Mutating a minibinder against a bacterial YhcH/YjgK/YiaL family protein

The target was a bacterial YhcH/YjgK/YiaL family protein.

Target sequence: MIIDSLENSKLYEALHPGFQKAFRFIREFHQNEKEDGRYEIDGNDVYALVQSYTTLPSDQCKWESHDKYIDIQYIVRGKEIIGYAPRNTLVSSTGYNAEKDITFYENQAGTDIRLTDGMYAILYPWDGHKPKCIYDEASNIKKIVVKVKL

Starting binder sequence: GDDDDFDIEVELELDDGVDEDDIEIEATADAADDFVMIKMKVNGKEMAQMVDDDDEEEAERYARAFFRYLGIKVRVRIRLRRR

Here is the predicted structure of the unmutated complex.
Amino acid sequence: MIIDSLENSKLYEALHPGFQKAFRFIREFHQNEKEDGRYEIDGNDVYALVQSYTTLPSDQCKWESHDKYIDIQYIVRGKEIIGYAPRNTLVSSTGYNAEKDITFYENQAGTDIRLTDGMYAILYPWDGHKPKCIYDEASNIKKIVVKVKL
Amino acid sequence: GDDDDFDIEVELELDDGVDEDDIEIEATADAADDFVMIKMKVNGKEMAQMVDDDDEEEAERYARAFFRYLGIKVRVRIRLRRR
Repeated sequence: MIIDSLENSKLYEALHPGFQKAFRFIREFHQNEKEDGRYEIDGNDVYALVQSYTTLPSDQCKWESHDKYIDIQYIVRGKEIIGYAPRNTLVSSTGYNAEKDITFYENQAGTDIRLTDGMYAILYPWDGHKPKCIYDEASNIKKIVVKVKL
Repeated sequence: GDDDDFDIEVELELDDGVDEDDIEIEATADAADDFVMIKMKVNGKEMAQMVDDDDEEEAERYARAFFRYLGIKVRVRIRLRRR
């Protein structure tokens, strides 16, 4: 797992060819914001989901992991907690859904990662995460999730 | 696309003292692979969230959080219908 801000993104671009494309999309988004929706960056290898939502109480959020894609979860504006735990410490509740590339887990305590404007988390398949959680008060979030095929 | 594949119904049950005429709401649901992008605009404020295409309960959860954040006291139900 990597937690950092957009100005440092070049440090990580050598880790995967899709990361350069992901951070380019994010930088360009700040120059000309797009509507919420799905955007292809490099076919199915790299795509973005632009989303807006209000954060939820932690007990209404779900632990998840992905097997085929790396998540770059970037906060355009707002404040949220992403819960973190190594996936091997989580108890599966649904098994792996190959069509949606997702596994859900039973709710449990983890490490609270605080994200706000201009910050991101890079979440690999072994990084269990619980996104969309309230930090101190409900926040309306604009988020970009870039999916990068492993 | 823009022209398919879901109808969305948003049903509001208003609390006492809430005037229906004070609530302007628009909602759309658009297919996106194995998900549905739900967009809702309430009194000029917007949300958009991807949910599973048959997960009305998830959609309702986000809608309730949105109305609560806006300070509008309603009970909300979401129905999604694939065409």

All structures and changes in binding described here were computed, and none was checked by experiment.

Mutant 1. The variant with Y to H at position 62 and Y to F at position 69, both in the binder's helix, had predicted affinity similar to the starting design's. Both mutations kept an aromatic ring. Neither design could be placed reliably on the target, so contacts offered no explanation, and the starting design remained the running best.

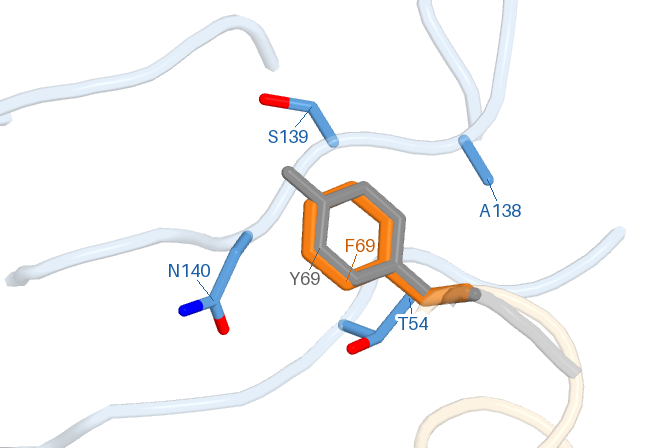
Y to F at position 69 with target T54, A138, S139 and N140, showing the old side chain in gray, the new one in orange and target residues in blue. Only one of the repeated predictions is pictured each time, with dashes for its possible hydrogen bonds; only those that persist from model to model count as bonds in the text.

Mutant 2. Owing to D to Q at position 53 and Y to N at position 69, the complex was predicted to weaken. A loop lost a negative charge and the helix lost a large ring. With no dependable pose, the two effects could not be told apart, and both mutations were dropped.

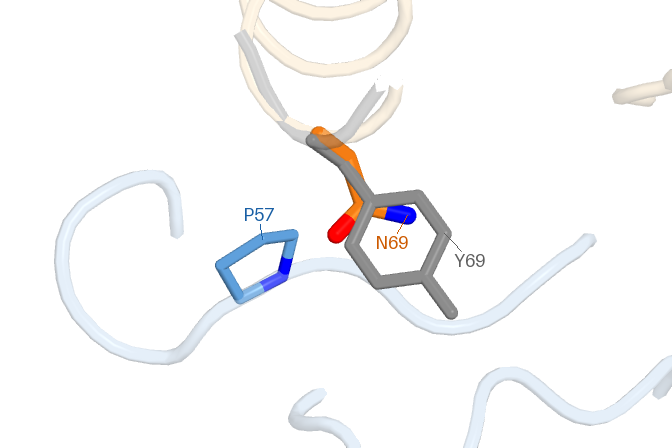
Y to N at position 69 with target P57, the old binder superimposed on the new pose.

Mutant 3. For Q to R at position 49, modelling indicated impaired binding. A neutral loop residue had become longer and positively charged, but the binder's placement was too uncertain to show why that hurt.

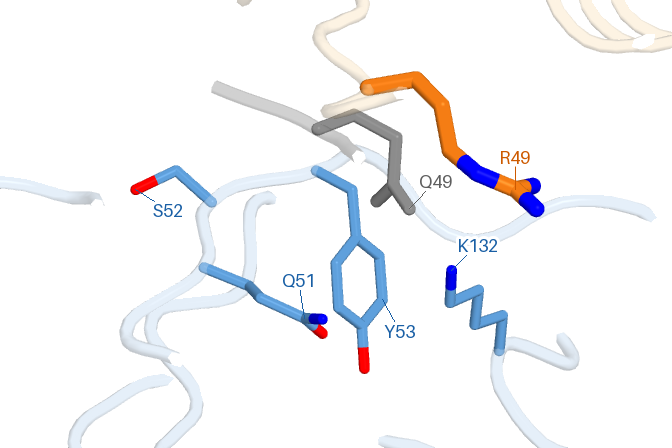
Q to R at position 49 with target Q51, S52, Y53 and K132.

Mutant 4. The variant with Y to D at position 69 had lower predicted affinity than the running best. No contacts could be assigned, but this single mutation suggested that a small acid was a poor substitute for the broad tyrosine ring on the helix.

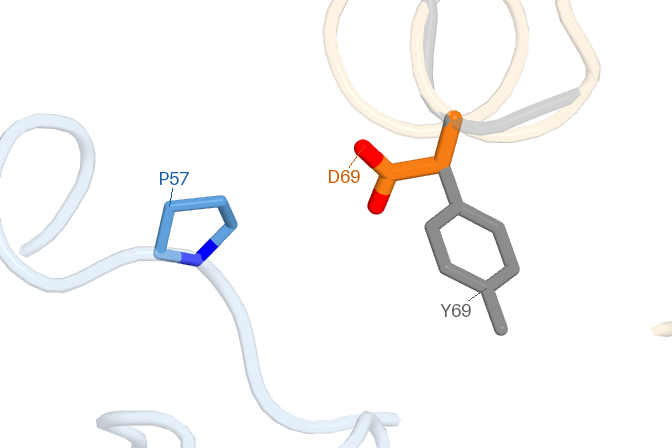
Y to D at position 69 with target P57, the old binder superimposed on the new pose.

Mutant 5. With A to L at position 65, the modelled complex weakened. Leucine is much bulkier than alanine, so this helix position may have had little room, although there was no trustworthy pose to confirm it.

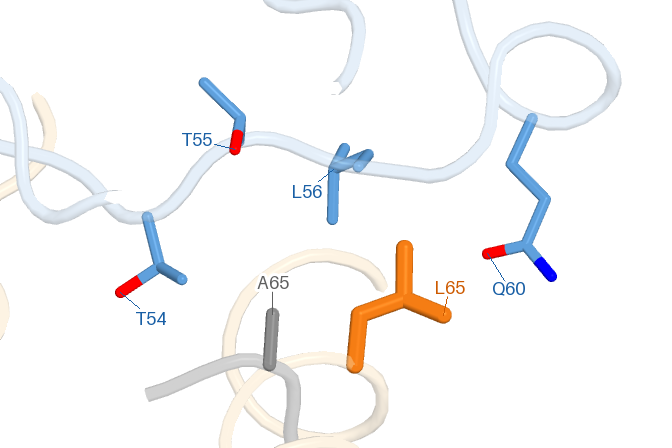
A to L at position 65 with target T54, T55, L56 and Q60.

Mutant 6. The prediction for Y to L at position 69 was poorer binding. The pose was again unresolved. Since both an acid and a hydrophobic side chain had fallen short here, the size or flat shape of the ring probably mattered.

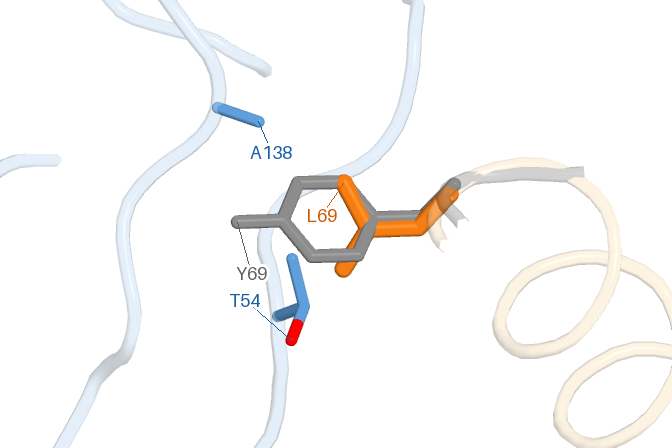
Y to L at position 69 with target T54 and A138, the old binder superimposed on the new pose.

Mutant 7. Combining Y to V at position 62 with Y to S at position 69 gave lower predicted affinity. Two rings on the helix gave way to small side chains, with no reliable contacts to apportion the loss. The starting design was still the running best.

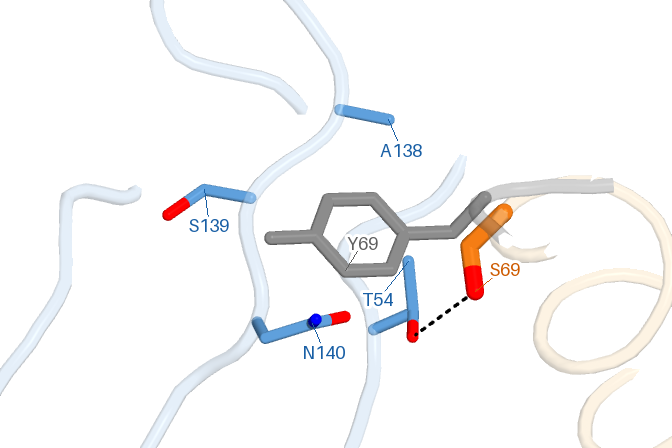
Y to S at position 69 with target T54, A138, S139 and N140.

Mutant 8. Owing to D to V at position 34 and K to M at position 39, the complex was expected to weaken. Charged residues in a loop and the third strand became hydrophobic. The placement stayed uncertain, leaving the result unexplained.

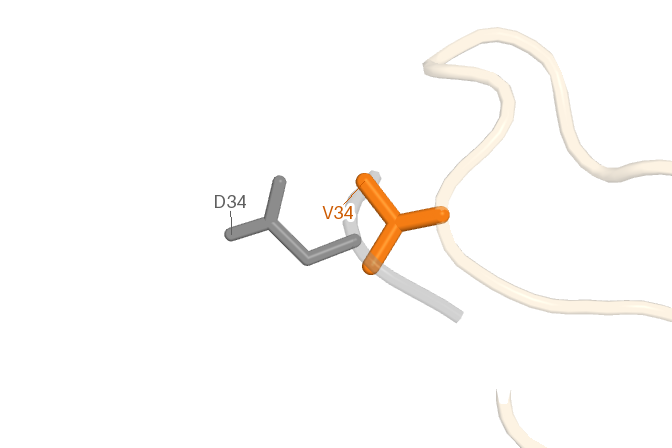
D to V at position 34, the old binder superimposed on the new pose, with no target residue near enough to draw.

Mutant 9. For E to R at position 46 and Y to H at position 62, modelling indicated improved binding. The binder now took up a credible pose. Its R46, in the fourth strand, only grazed target S52, while H62 in the helix rested against target L56 and K132. The smaller ring may have fitted better there, but H62 had brought no gain alongside F69 in mutant 1, and the charge reversal was never tested alone. Both mutations were carried forward in the new running best.

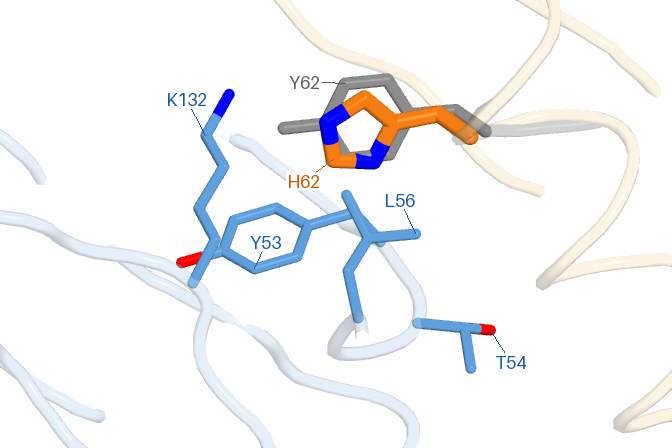
Y to H at position 62 with target Y53, T54, L56 and K132.

Mutant 10. The variant with M to L at position 37 and D to Y at position 52 had lower predicted affinity and was set aside. Binder M37, in the third strand, had lain against target G37, and binder D52, in the fifth, against target K100. The mutant had no well-defined pose. Branching at position 37 or the loss of an acid beside a lysine could each have been responsible.

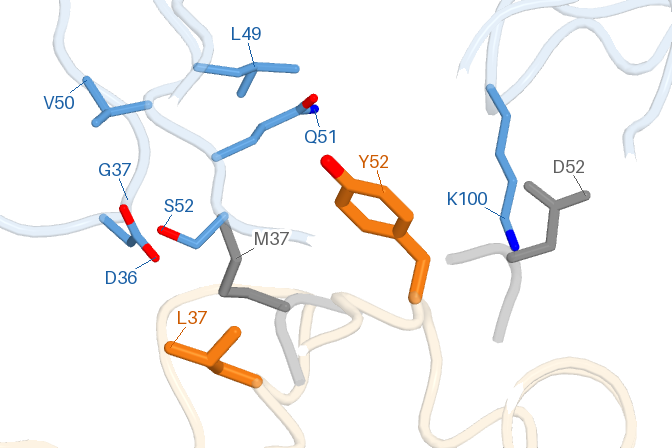
D to Y at position 52 and M to L at position 37 with target D36, G37, L49, V50, Q51, S52 and K100.

Mutant 11. With A to T at position 48, the modelled complex held about as well as before. Like alanine, this fourth-strand threonine touched target D36 and shared a backbone-to-backbone hydrogen bond with target S52. It added a hydrogen bond to D36, which perhaps only repaid the cost of displacing water. Alanine was kept.

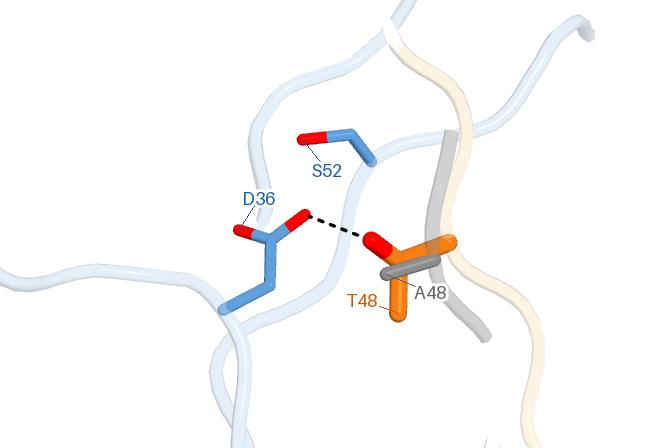
A to T at position 48 with target D36 and S52.

Mutant 12. The prediction for M to L at position 37 and R to S at position 46 was impaired binding. The old residues had met target G37 and, faintly, S52, whereas the mutant could not be placed with confidence and was dropped. Both mutants carrying L37 had lost the pose, which cast suspicion on leucine without isolating it.

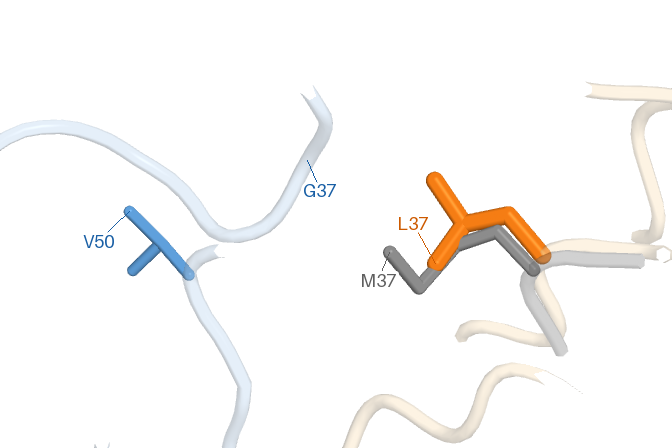
M to L at position 37 with target G37 and V50.

Mutant 13. The variant with Q to P at position 49 had far higher predicted affinity and became the running best. Glutamine had hydrogen-bonded to target K132, while proline merely brushed target Q51, S52 and Y53. The gains appeared elsewhere: the backbone of binder A48 made a further hydrogen bond to target S52, binder M50 settled against target Q51, and binder M37 reached target D36. Proline restricts backbone rotation, so it plausibly held this link between strands in a shape that suited the target's strand.

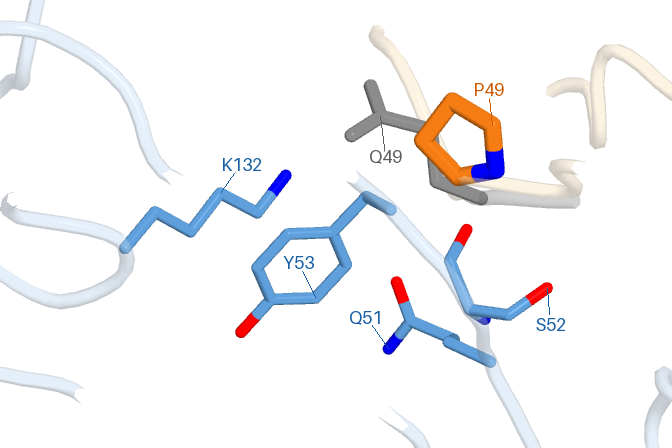
Q to P at position 49 with target Q51, S52, Y53 and K132.

Mutant 14. Owing to P to N at position 49 and D to A at position 52, the complex was predicted to weaken greatly. Binder N49 lay against target Y53 and hydrogen-bonded to K132. Binder A52 still touched target K100 but could not keep the aspartate's salt bridge. Also lost were the salt bridge from binder D33 to target R38 and the packing of binder M37 and M50 against target D36 and Q51, respectively. A looser backbone and the missing charge may both have contributed, and neither mutation was kept.

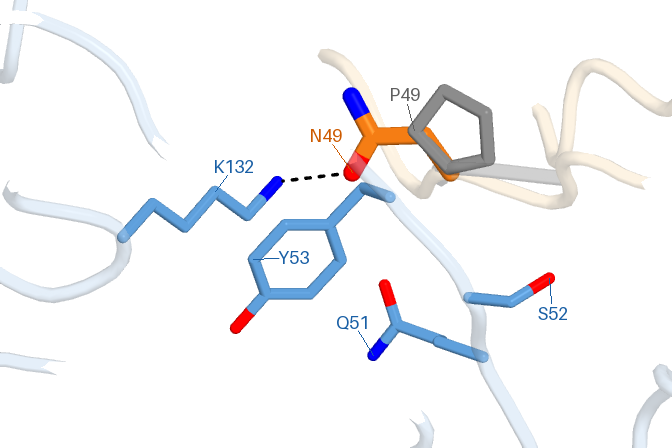
P to N at position 49 with target Q51, S52, Y53 and K132.

Mutant 15. For F to S at position 35 and A to H at position 65, modelling indicated severely impaired binding. Binder F35, in the third strand, had leaned on target K100, and binder A65 on target T54. No dependable pose survived. Removing a packing ring, crowding a close contact, or both could have caused this, and the running best stood.

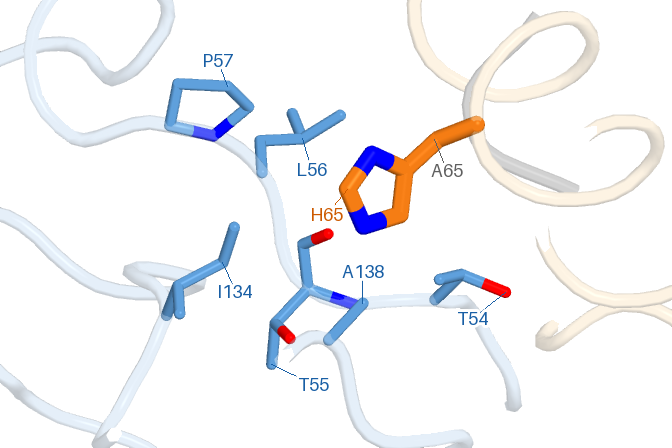
A to H at position 65 with target T54, T55, L56, P57, I134 and A138, the mutant superimposed on the earlier design's pose.

Mutant 16. Combining I to L at position 25 with D to G at position 34 gave higher predicted affinity and a new running best. Position 25, in the second strand, made no lasting target contact before or after. In the loop, binder D34 had rested against target K100, whereas G34 hydrogen-bonded to it through the backbone. Binder F35 also gained packing with target I102, binder P49 with target Y53, and the backbone of binder M50 bonded to target K132. Glycine's freedom may have let the loop turn toward the lysine, though an indirect effect of L25 could not be excluded.

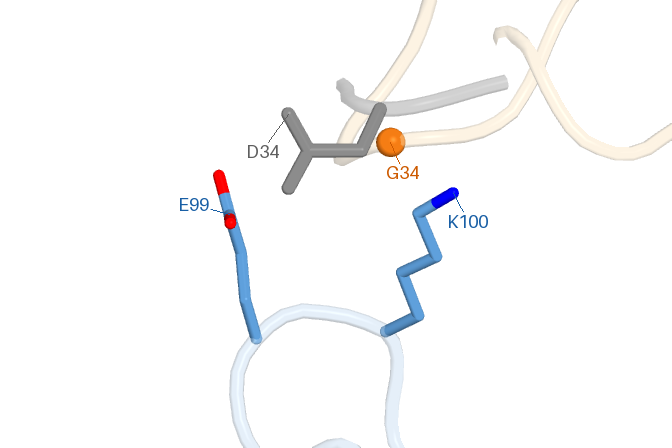
D to G at position 34 with target E99 and K100.

Mutant 17. With A to N at position 48 and A to S at position 65, the modelled complex weakened. Both residues kept the alanines' contacts and added hydrogen bonds, N48 to target D36 and S65 to the backbone of target T55. Binder D33, F35 and M50 gained contact with target R38, L49 and G37, respectively. However, F35 left target K100 and I102, and binder P49 lost its packing against target Y53. The new bonds apparently did not compensate for the shifted packing, and the pair was dropped.

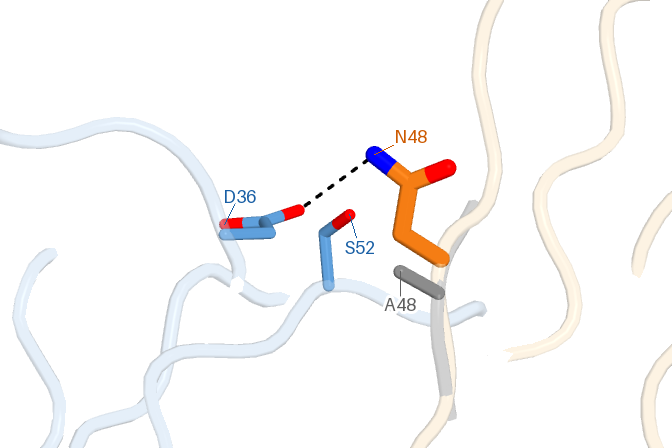
A to N at position 48 with target D36 and S52.

The best design overall was mutant 16, which differed from the start by L25, G34, R46, P49 and H62. It had a confidently modelled interface and was predicted to bind far better than the starting design.

Final binder sequence: GDDDDFDIEVELELDDGVDEDDIELEATADAADGFVMIKMKVNGKRMAPMVDDDDEEEAERHARAFFRYLGIKVRVRIRLRRR

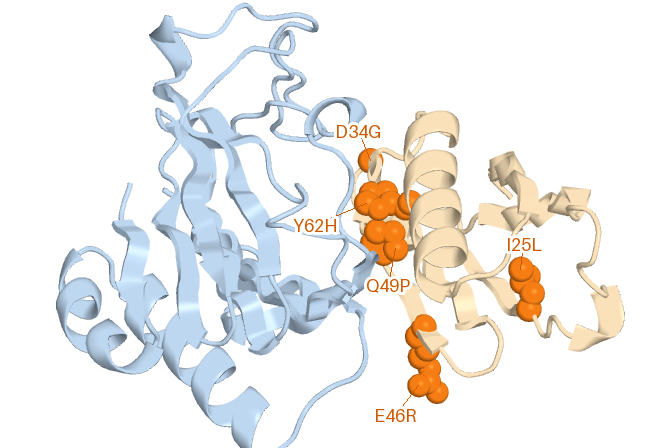
The whole final complex, with the target in pale blue, the binder in pale orange and side chains that differ from the start as orange spheres.

The predictions favored a binder whose backbone hydrogen-bonded to the target strand at Q51 and S52, using a small residue at position 48, proline at 49 and methionine at 50. Proline was the only mutation to give a gain in isolation. Nearby, flexible binder M37 covered target D36 and G37. Target K100 was surrounded by the binder's G34 backbone, F35 ring and acidic D52, D53 and D54, while binder D55 and E58 paired with target K62. On the binder's helix, the favored arrangement had H62 against target Y53, L56 and K132, a small A65 against T54, and an aromatic residue at 69 over target T54, A138, S139 and N140.

The predictions disfavored arginine at binder position 49, bulk at 65 and loss of the ring at 69. Less certainly, because those mutations came in pairs, they disfavored replacing binder F35, M37 or D52. Extra side-chain hydrogen bonds at positions 48 and 65 brought no predicted benefit, suggesting that backbone shape and close packing counted for more.